# Mutational analysis of an antibody Fv against a bacterial pathogenicity locus protein

A tryptophan, paired with a proline in a short helical stretch, is the most distinctive residue of this site. The target is a bacterial pathogenicity locus protein, or possibly one domain of it. All structures and binding outcomes here are computational estimates, and none has been measured.

Target sequence: MKMSEQSKKAILKNLQSLTNVGPAIAKKLYLIGIRTPEEAINADPEDLYRRLQEKLGCHVDRCVLYVFRGAKTGRPWPECSDKPKL

Starting Fv: VH: QVQLVQSGAEVKKPGSSVKVSCKASGGTSSIYAISWVRQAPGQGLEWMGGIISGFGDINYAQKFQGRVTITADESTSTAYMELSSLRSEDTAVYYCARNSSEHFLKGGFGVNGLGIWGQGTTVTVSS VL: QSALTQPASVSASPGQSITISCTGTSSDVEDFDDVSWYQQHPGKAPKLLIFDERPASSGVSHRFSGSKSGNTASLTISGLQAEDEADYYCASDDLTGRVVFGTGTKVTVL

Numbering is sequential along each chain. Binder residues are labelled VH or VL, and all others belong to the target. The starting Fv serves as the current lead until a candidate improves on it.

(1) With VH I52V, predicted binding is preserved. VH Ile52, in CDR-H2, rests against Cys63, and valine offers similar chemistry with one carbon fewer. The candidate cannot be placed reliably on the target, so the fate of that contact is unknown. The lead is unchanged.

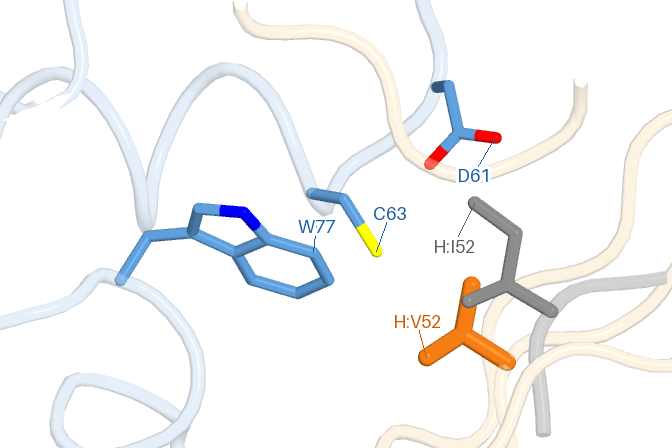
VH I52V near Asp61, Cys63 and Trp77, with the old side chain in gray, the new one in orange and target residues in blue. In every panel, a dashed line is a polar contact in that particular model; only those that persist from model to model count as bonds in the text.

(2) With VH D57N/VL T96I included, the binder is expected to track the current lead closely. VH Asp57, in CDR-H2, hydrogen-bonds to His59 and the Arg62 backbone but lies near the like-charged Asp61. VL Thr96, in CDR-L3, meets Leu56 and Cys58. Asparagine removes a charge and isoleucine adds nonpolar bulk, but the pose is too uncertain to show their effects. Neither is retained.

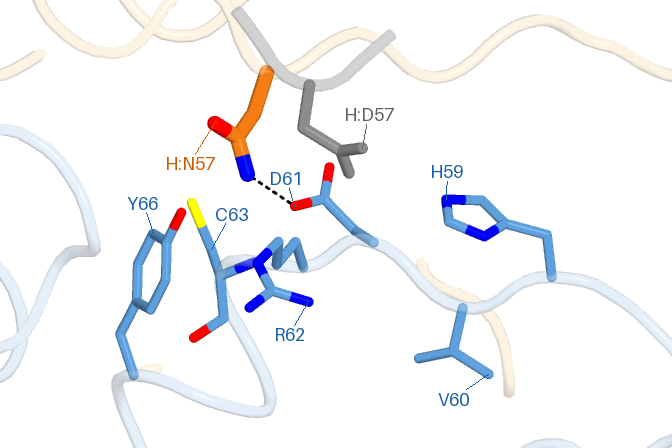
VH D57N beside the target segment from His59 to Cys63, with Tyr66.

(3) VH L105M/F109Y makes the predicted hold neither tighter nor looser. In CDR-H3, VH Leu105 lies on Trp77, whereas methionine lies on Pro78. VH Phe109 packs among Ile25, Asp61, Cys63, Val64 and Trp77; tyrosine only grazes this patch, perhaps because its hydroxyl suits the largely nonpolar surface less well. VH Asp57 also loses its His59 bond. These losses leave the outcome unexplained, and the lead stays.

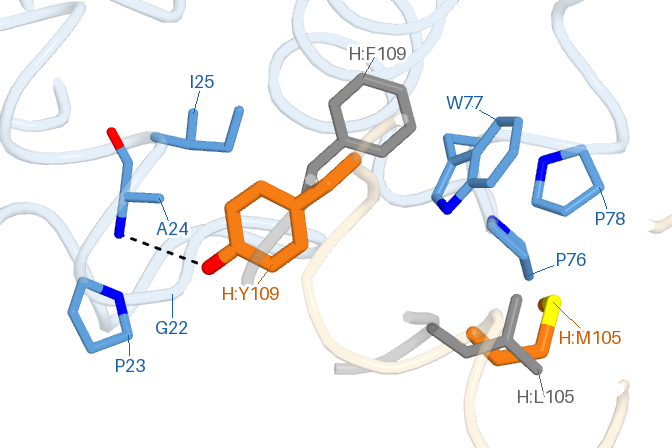
VH L105M/F109Y with target Ile25, Trp77 and Pro78.

(4) Next to the current lead, the VH L105E/F109R variant is predicted to bind about equally well. Both mutations put charges where hydrophobic side chains met Trp77, which would ordinarily be costly. With no dependable pose, the tie is weak evidence that the patch accepts charge. The pair is set aside.

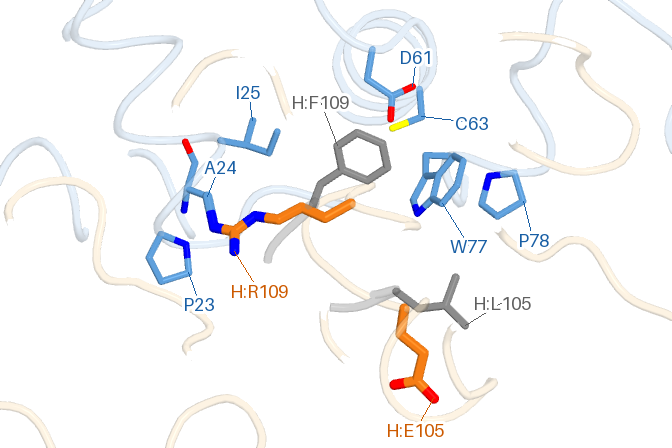
VH L105E/F109R with target Ile25, Asp61, Cys63, Trp77 and Pro78.

(5) With VH N59D/VL F32L, predicted binding is diminished. VH Asn59, in CDR-H2, brushes Asp61, and VL Phe32, in CDR-L1, brushes Lys27. A new carboxylate near Asp61 could be repelled, but the pose is unresolved and the loss of the aromatic ring may also matter. Both are discarded.

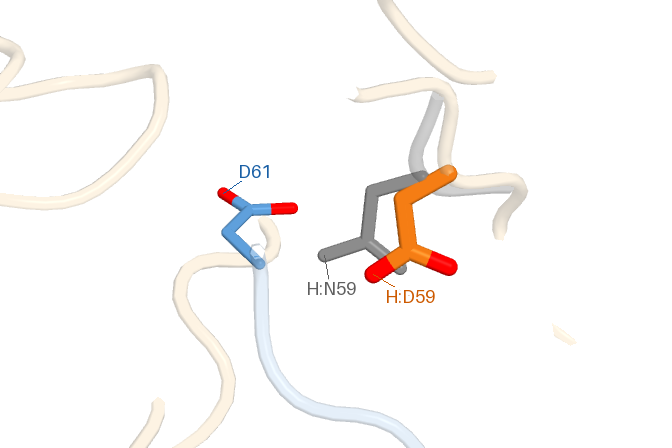
VH N59D near target Asp61, with the variant laid onto the earlier design's pose.

(6) Carrying VL F32Y/D34P, the binder is expected to match the current lead. VL Tyr32 packs against Lys9, where phenylalanine only skimmed Lys27, and neither residue at VL 34 makes a lasting contact. The gain may be offset by the loss of packing between VH Asp57 and Asp61 and between VH Phe109 and Val64. The lead stands.

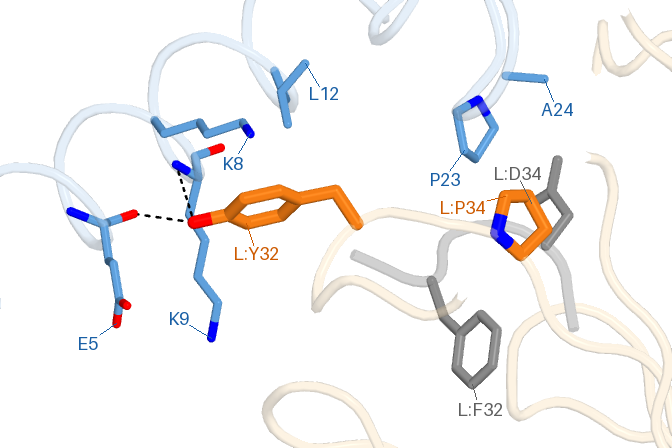
VL F32Y/D34P with target Lys8, Lys9 and Pro23, the old binder laid onto the new pose.

(7) VH D57E/I58L has little effect on the modelled hold. Glutamate keeps the charge of VH Asp57 with a longer reach, while leucine reshapes a side chain that only just reaches His59. No trustworthy pose shows where either settles, and neither is kept.

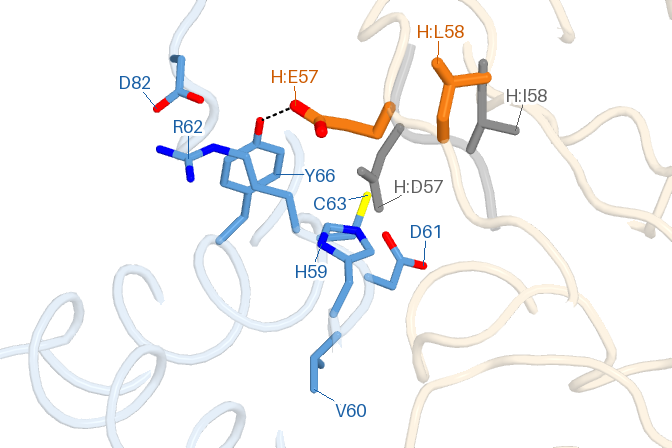
VH D57E/I58L with target His59, Asp61, Arg62, Tyr66 and Asp82.

(8) Relative to the current lead, VH D57Q/F109S is predicted to bind worse. Glutamine alters the hydrogen-bonding partner of His59, and serine removes the ring that fills the patch between Cys63 and Trp77. Lost packing is a plausible cause, although the pose is uncertain and the mutations are not separated. The candidate is dropped.

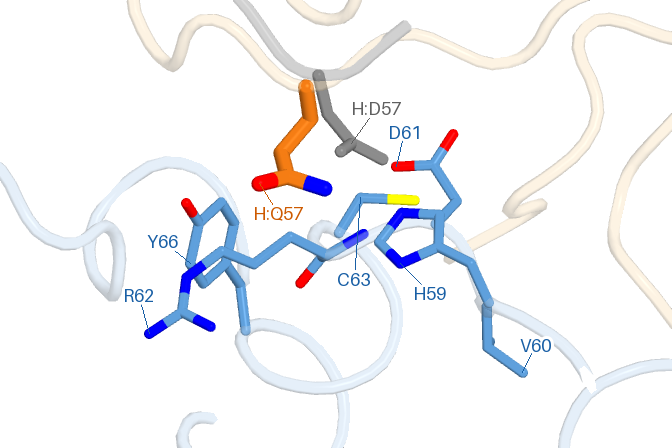
VH D57Q with target His59, Asp61, Arg62 and Cys63.

(9) With VH D57T/F109S, computed binding is reduced, again without a reliable pose. A different neutral residue at VH 57 thus gives the same outcome. Suspicion falls on the shared serine, which is too small to cover the surface that VH Phe109 occupies. The starting Fv remains the lead.

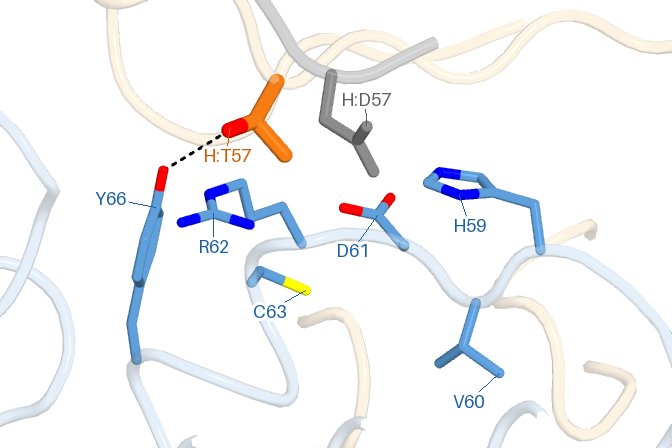
VH D57T with target His59, Asp61, Arg62 and Cys63.

(10) With VH I58T alone, the binder is expected to outbind the current lead. Threonine touches His59 as lightly as isoleucine did, and VL Leu95 loses its packing on Leu56, so the contacts do not explain the gain. A smaller, polar side chain may suit this peripheral position or the shape of CDR-H2. This candidate becomes the lead.

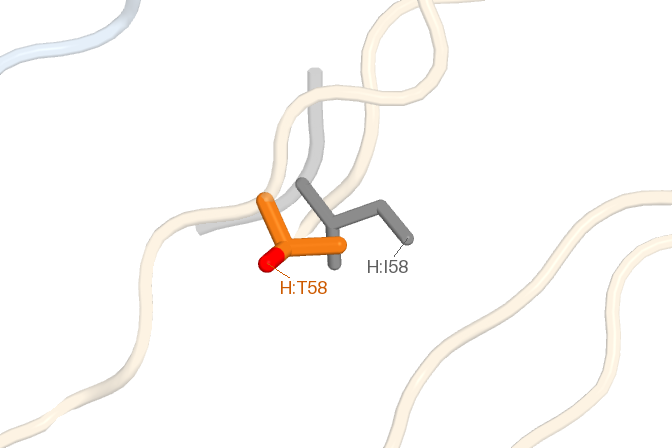
VH I58T, with no target residue close enough to be drawn.

(11) VH L105I leaves the predicted hold much as it is. In the current lead, VH Leu105 only skims Trp77 and Pro78. Isoleucine keeps a light touch on Trp77, and VH Phe109 gains Val67. So loose a contact may discriminate little between the isomers, and leucine is retained.

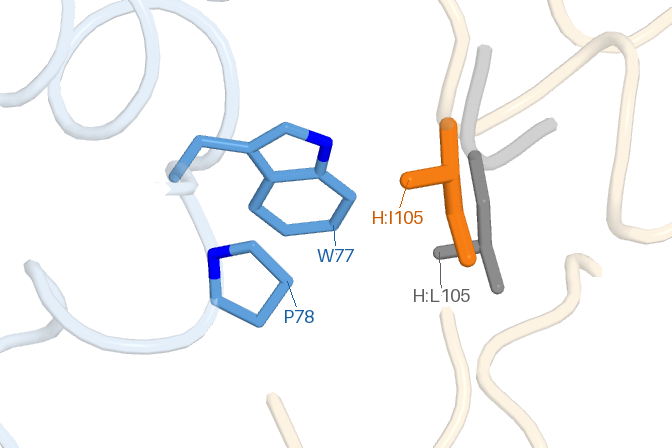
VH L105I beside target Trp77 and Pro78.

(12) Tested on the current lead, VH I52V is again predicted to bind equally well. VH Ile52 here packs against Asp61 and Cys63, and the shorter valine keeps only Cys63. The extra reach to Asp61 appears to add little. Isoleucine stays.

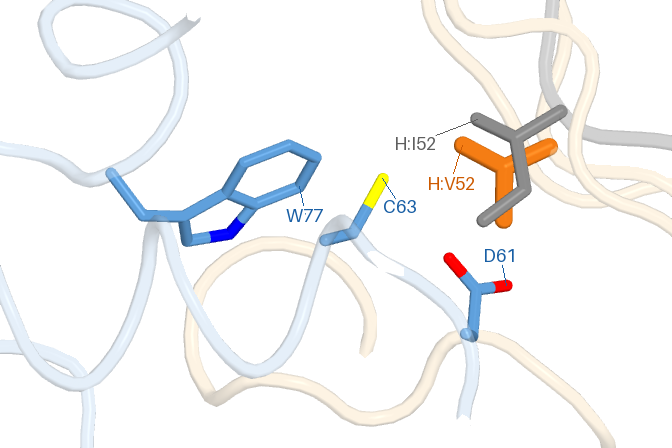
VH I52V with target Asp61, Cys63 and Trp77.

(13) With VH L105V/VL D28K, modelled binding is weakened. VH Val105 grazes Trp77 but no longer Pro78, and VL 28, in CDR-L1, has no steady contact with either charge. VL Leu95 regains Leu56, while VH Phe55 loses Cys63 and VH Phe109 loses Val64. Poorer aromatic packing may explain the decline, but it cannot be assigned to one mutation. Neither is adopted.

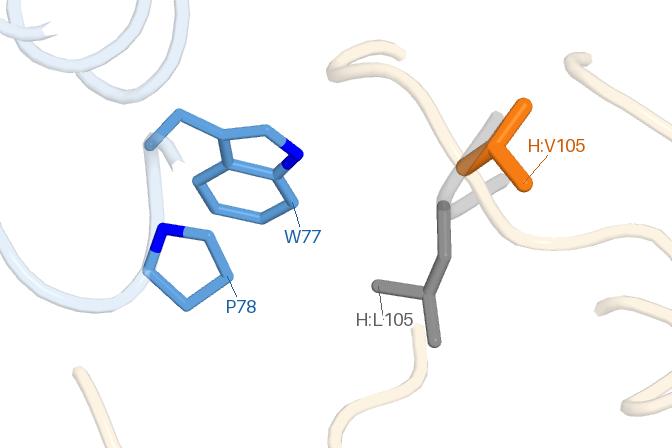
VH L105V beside target Trp77 and Pro78.

(14) Once VL T96V is included, the binder is expected to underperform the current lead. Valine resembles threonine in shape but has a methyl in place of the hydroxyl. It keeps Cys58 and loses Leu56, while VL Asp33 loses its packing on Pro23. The light chain may sit less well as a result. Threonine is kept.

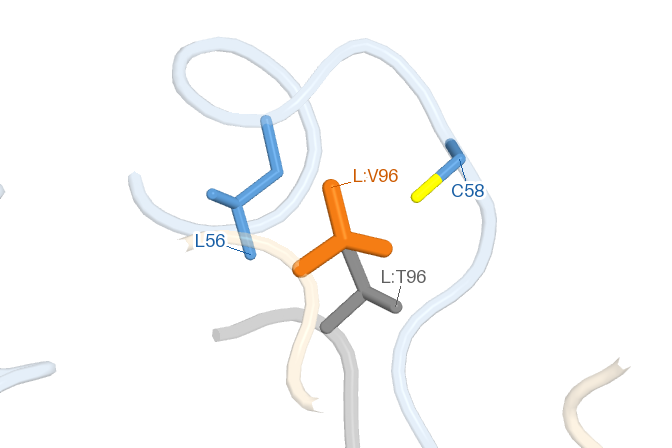
VL T96V with target Leu56 and Cys58.

(15) VH D57T/VL T96A tightens the predicted hold. VH Thr57 gives up the bonds to His59 and the Arg62 backbone, but hydrogen-bonds to Asp61, which aspartate would tend to repel, and packs on Arg62 and Cys63. VL Ala96 lies lightly along Leu56 and Cys58 through Asp61, and VL Leu95 recovers Leu56. Charge relief and a smaller CDR-L3 side chain may both contribute. Both mutations enter the lead. The contrast with candidate 9 adds to the suspicion that VH F109S was costly there.

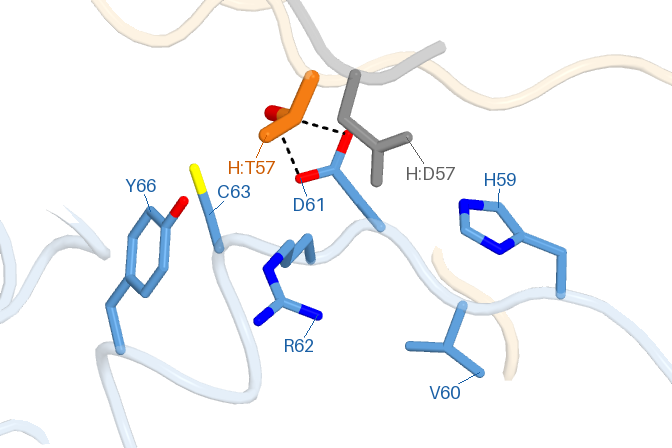
VH D57T with target His59, Asp61, Arg62 and Cys63.

(16) Against the current lead, VL D33E/A96S is predicted to bind about as well. VL Glu33 preserves the salt bridge that aspartate makes with Lys27 and adds packing there. VL Ser96 follows the same loop as alanine but misses Asp61. VL Arg98 gains a bond to the His59 backbone and VH Phe109 trades Asp61 for Val67, while VL Leu95 loses Leu56. Gains and losses seem to cancel, and the lead holds.

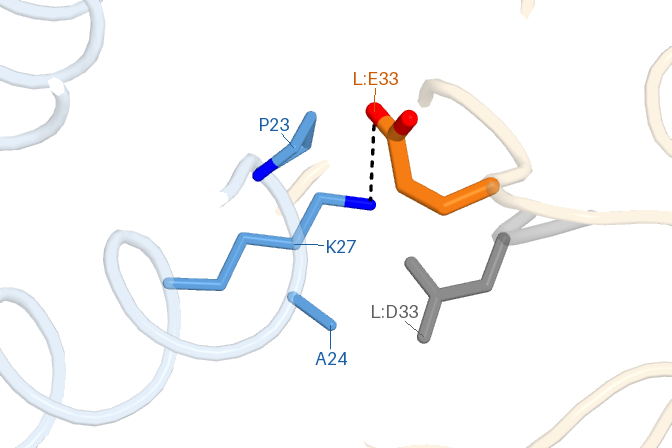
VL D33E with target Pro23, Ala24 and Lys27.

(17) With VH T57E/F104L, predicted binding is greatly enhanced. VH Glu57 loses threonine's bond to Asp61, keeps Arg62 and Cys63, and extends to pack against and hydrogen-bond with Tyr66, despite approaching the like-charged Asp82. VH Leu104, in CDR-H3, still packs on Trp77 but lacks the backbone bond that phenylalanine made to it; VH Gly108 now makes one. VL Val29 gains Lys27 and VL Ala96 packs on Val60, while VH Phe109 loses Ile25. Longer reach and a reseated CDR-H3 may both help. Neither mutation is isolated, and glutamate brought no gain in the different setting of candidate 7. Both are retained.

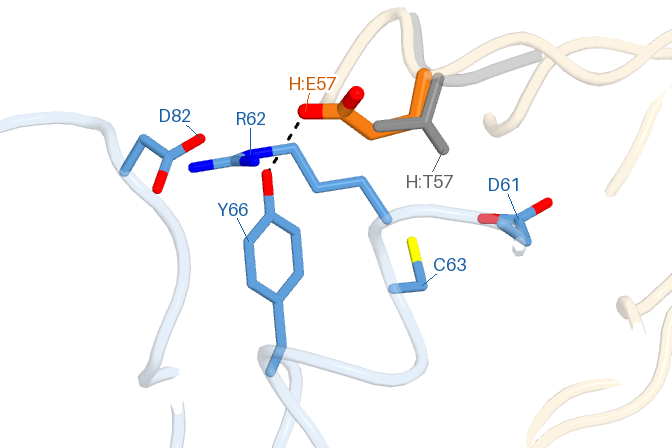
VH T57E with target Arg62, Cys63, Tyr66 and Asp82.

Candidate 17 is the best design overall. It differs from the start by VH D57E/I58T/F104L and VL T96A, and is predicted to bind far better, with a confidently modelled interface.

Final Fv: VH: QVQLVQSGAEVKKPGSSVKVSCKASGGTSSIYAISWVRQAPGQGLEWMGGIISGFGETNYAQKFQGRVTITADESTSTAYMELSSLRSEDTAVYYCARNSSEHLLKGGFGVNGLGIWGQGTTVTVSS VL: QSALTQPASVSASPGQSITISCTGTSSDVEDFDDVSWYQQHPGKAPKLLIFDERPASSGVSHRFSGSKSGNTASLTISGLQAEDEADYYCASDDLAGRVVFGTGTKVTVL

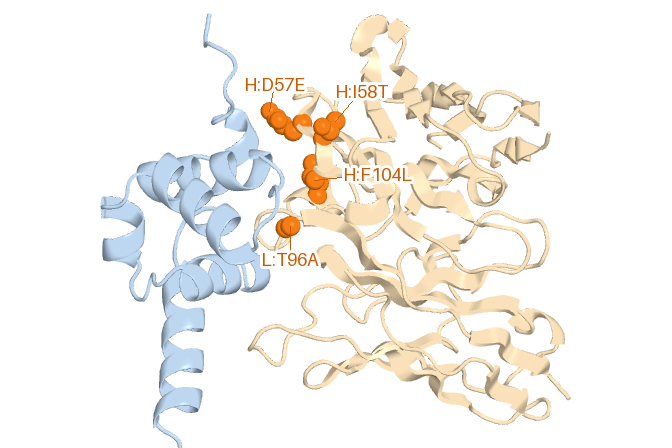
The final complex, with the target in pale blue, the binder in pale orange and side chains that differ from the start as orange spheres.

For this target, the predictions favor hydrophobic cover of Trp77, Pro78 and the neighboring surface around Cys63. VH Phe55 and Phe109 supply aromatic rings, supported by aliphatic side chains at VH 31, 52, 104 and 105. The best model has a long hydrogen-bond acceptor at VH 57 reaching Tyr66, threonine at VH 58, a small residue at VL 96 against Val60 and Asp61, and an acid at VL 33 paired with Lys27. VH Gly107 and Gly108 add backbone bonds to Gly22 and Trp77. The predictions disfavor valine at VL 96 and, less certainly because they appear only in paired mutations, serine at VH 109, aspartate at VH 59, leucine at VL 32, and VH Val105 with VL Lys28.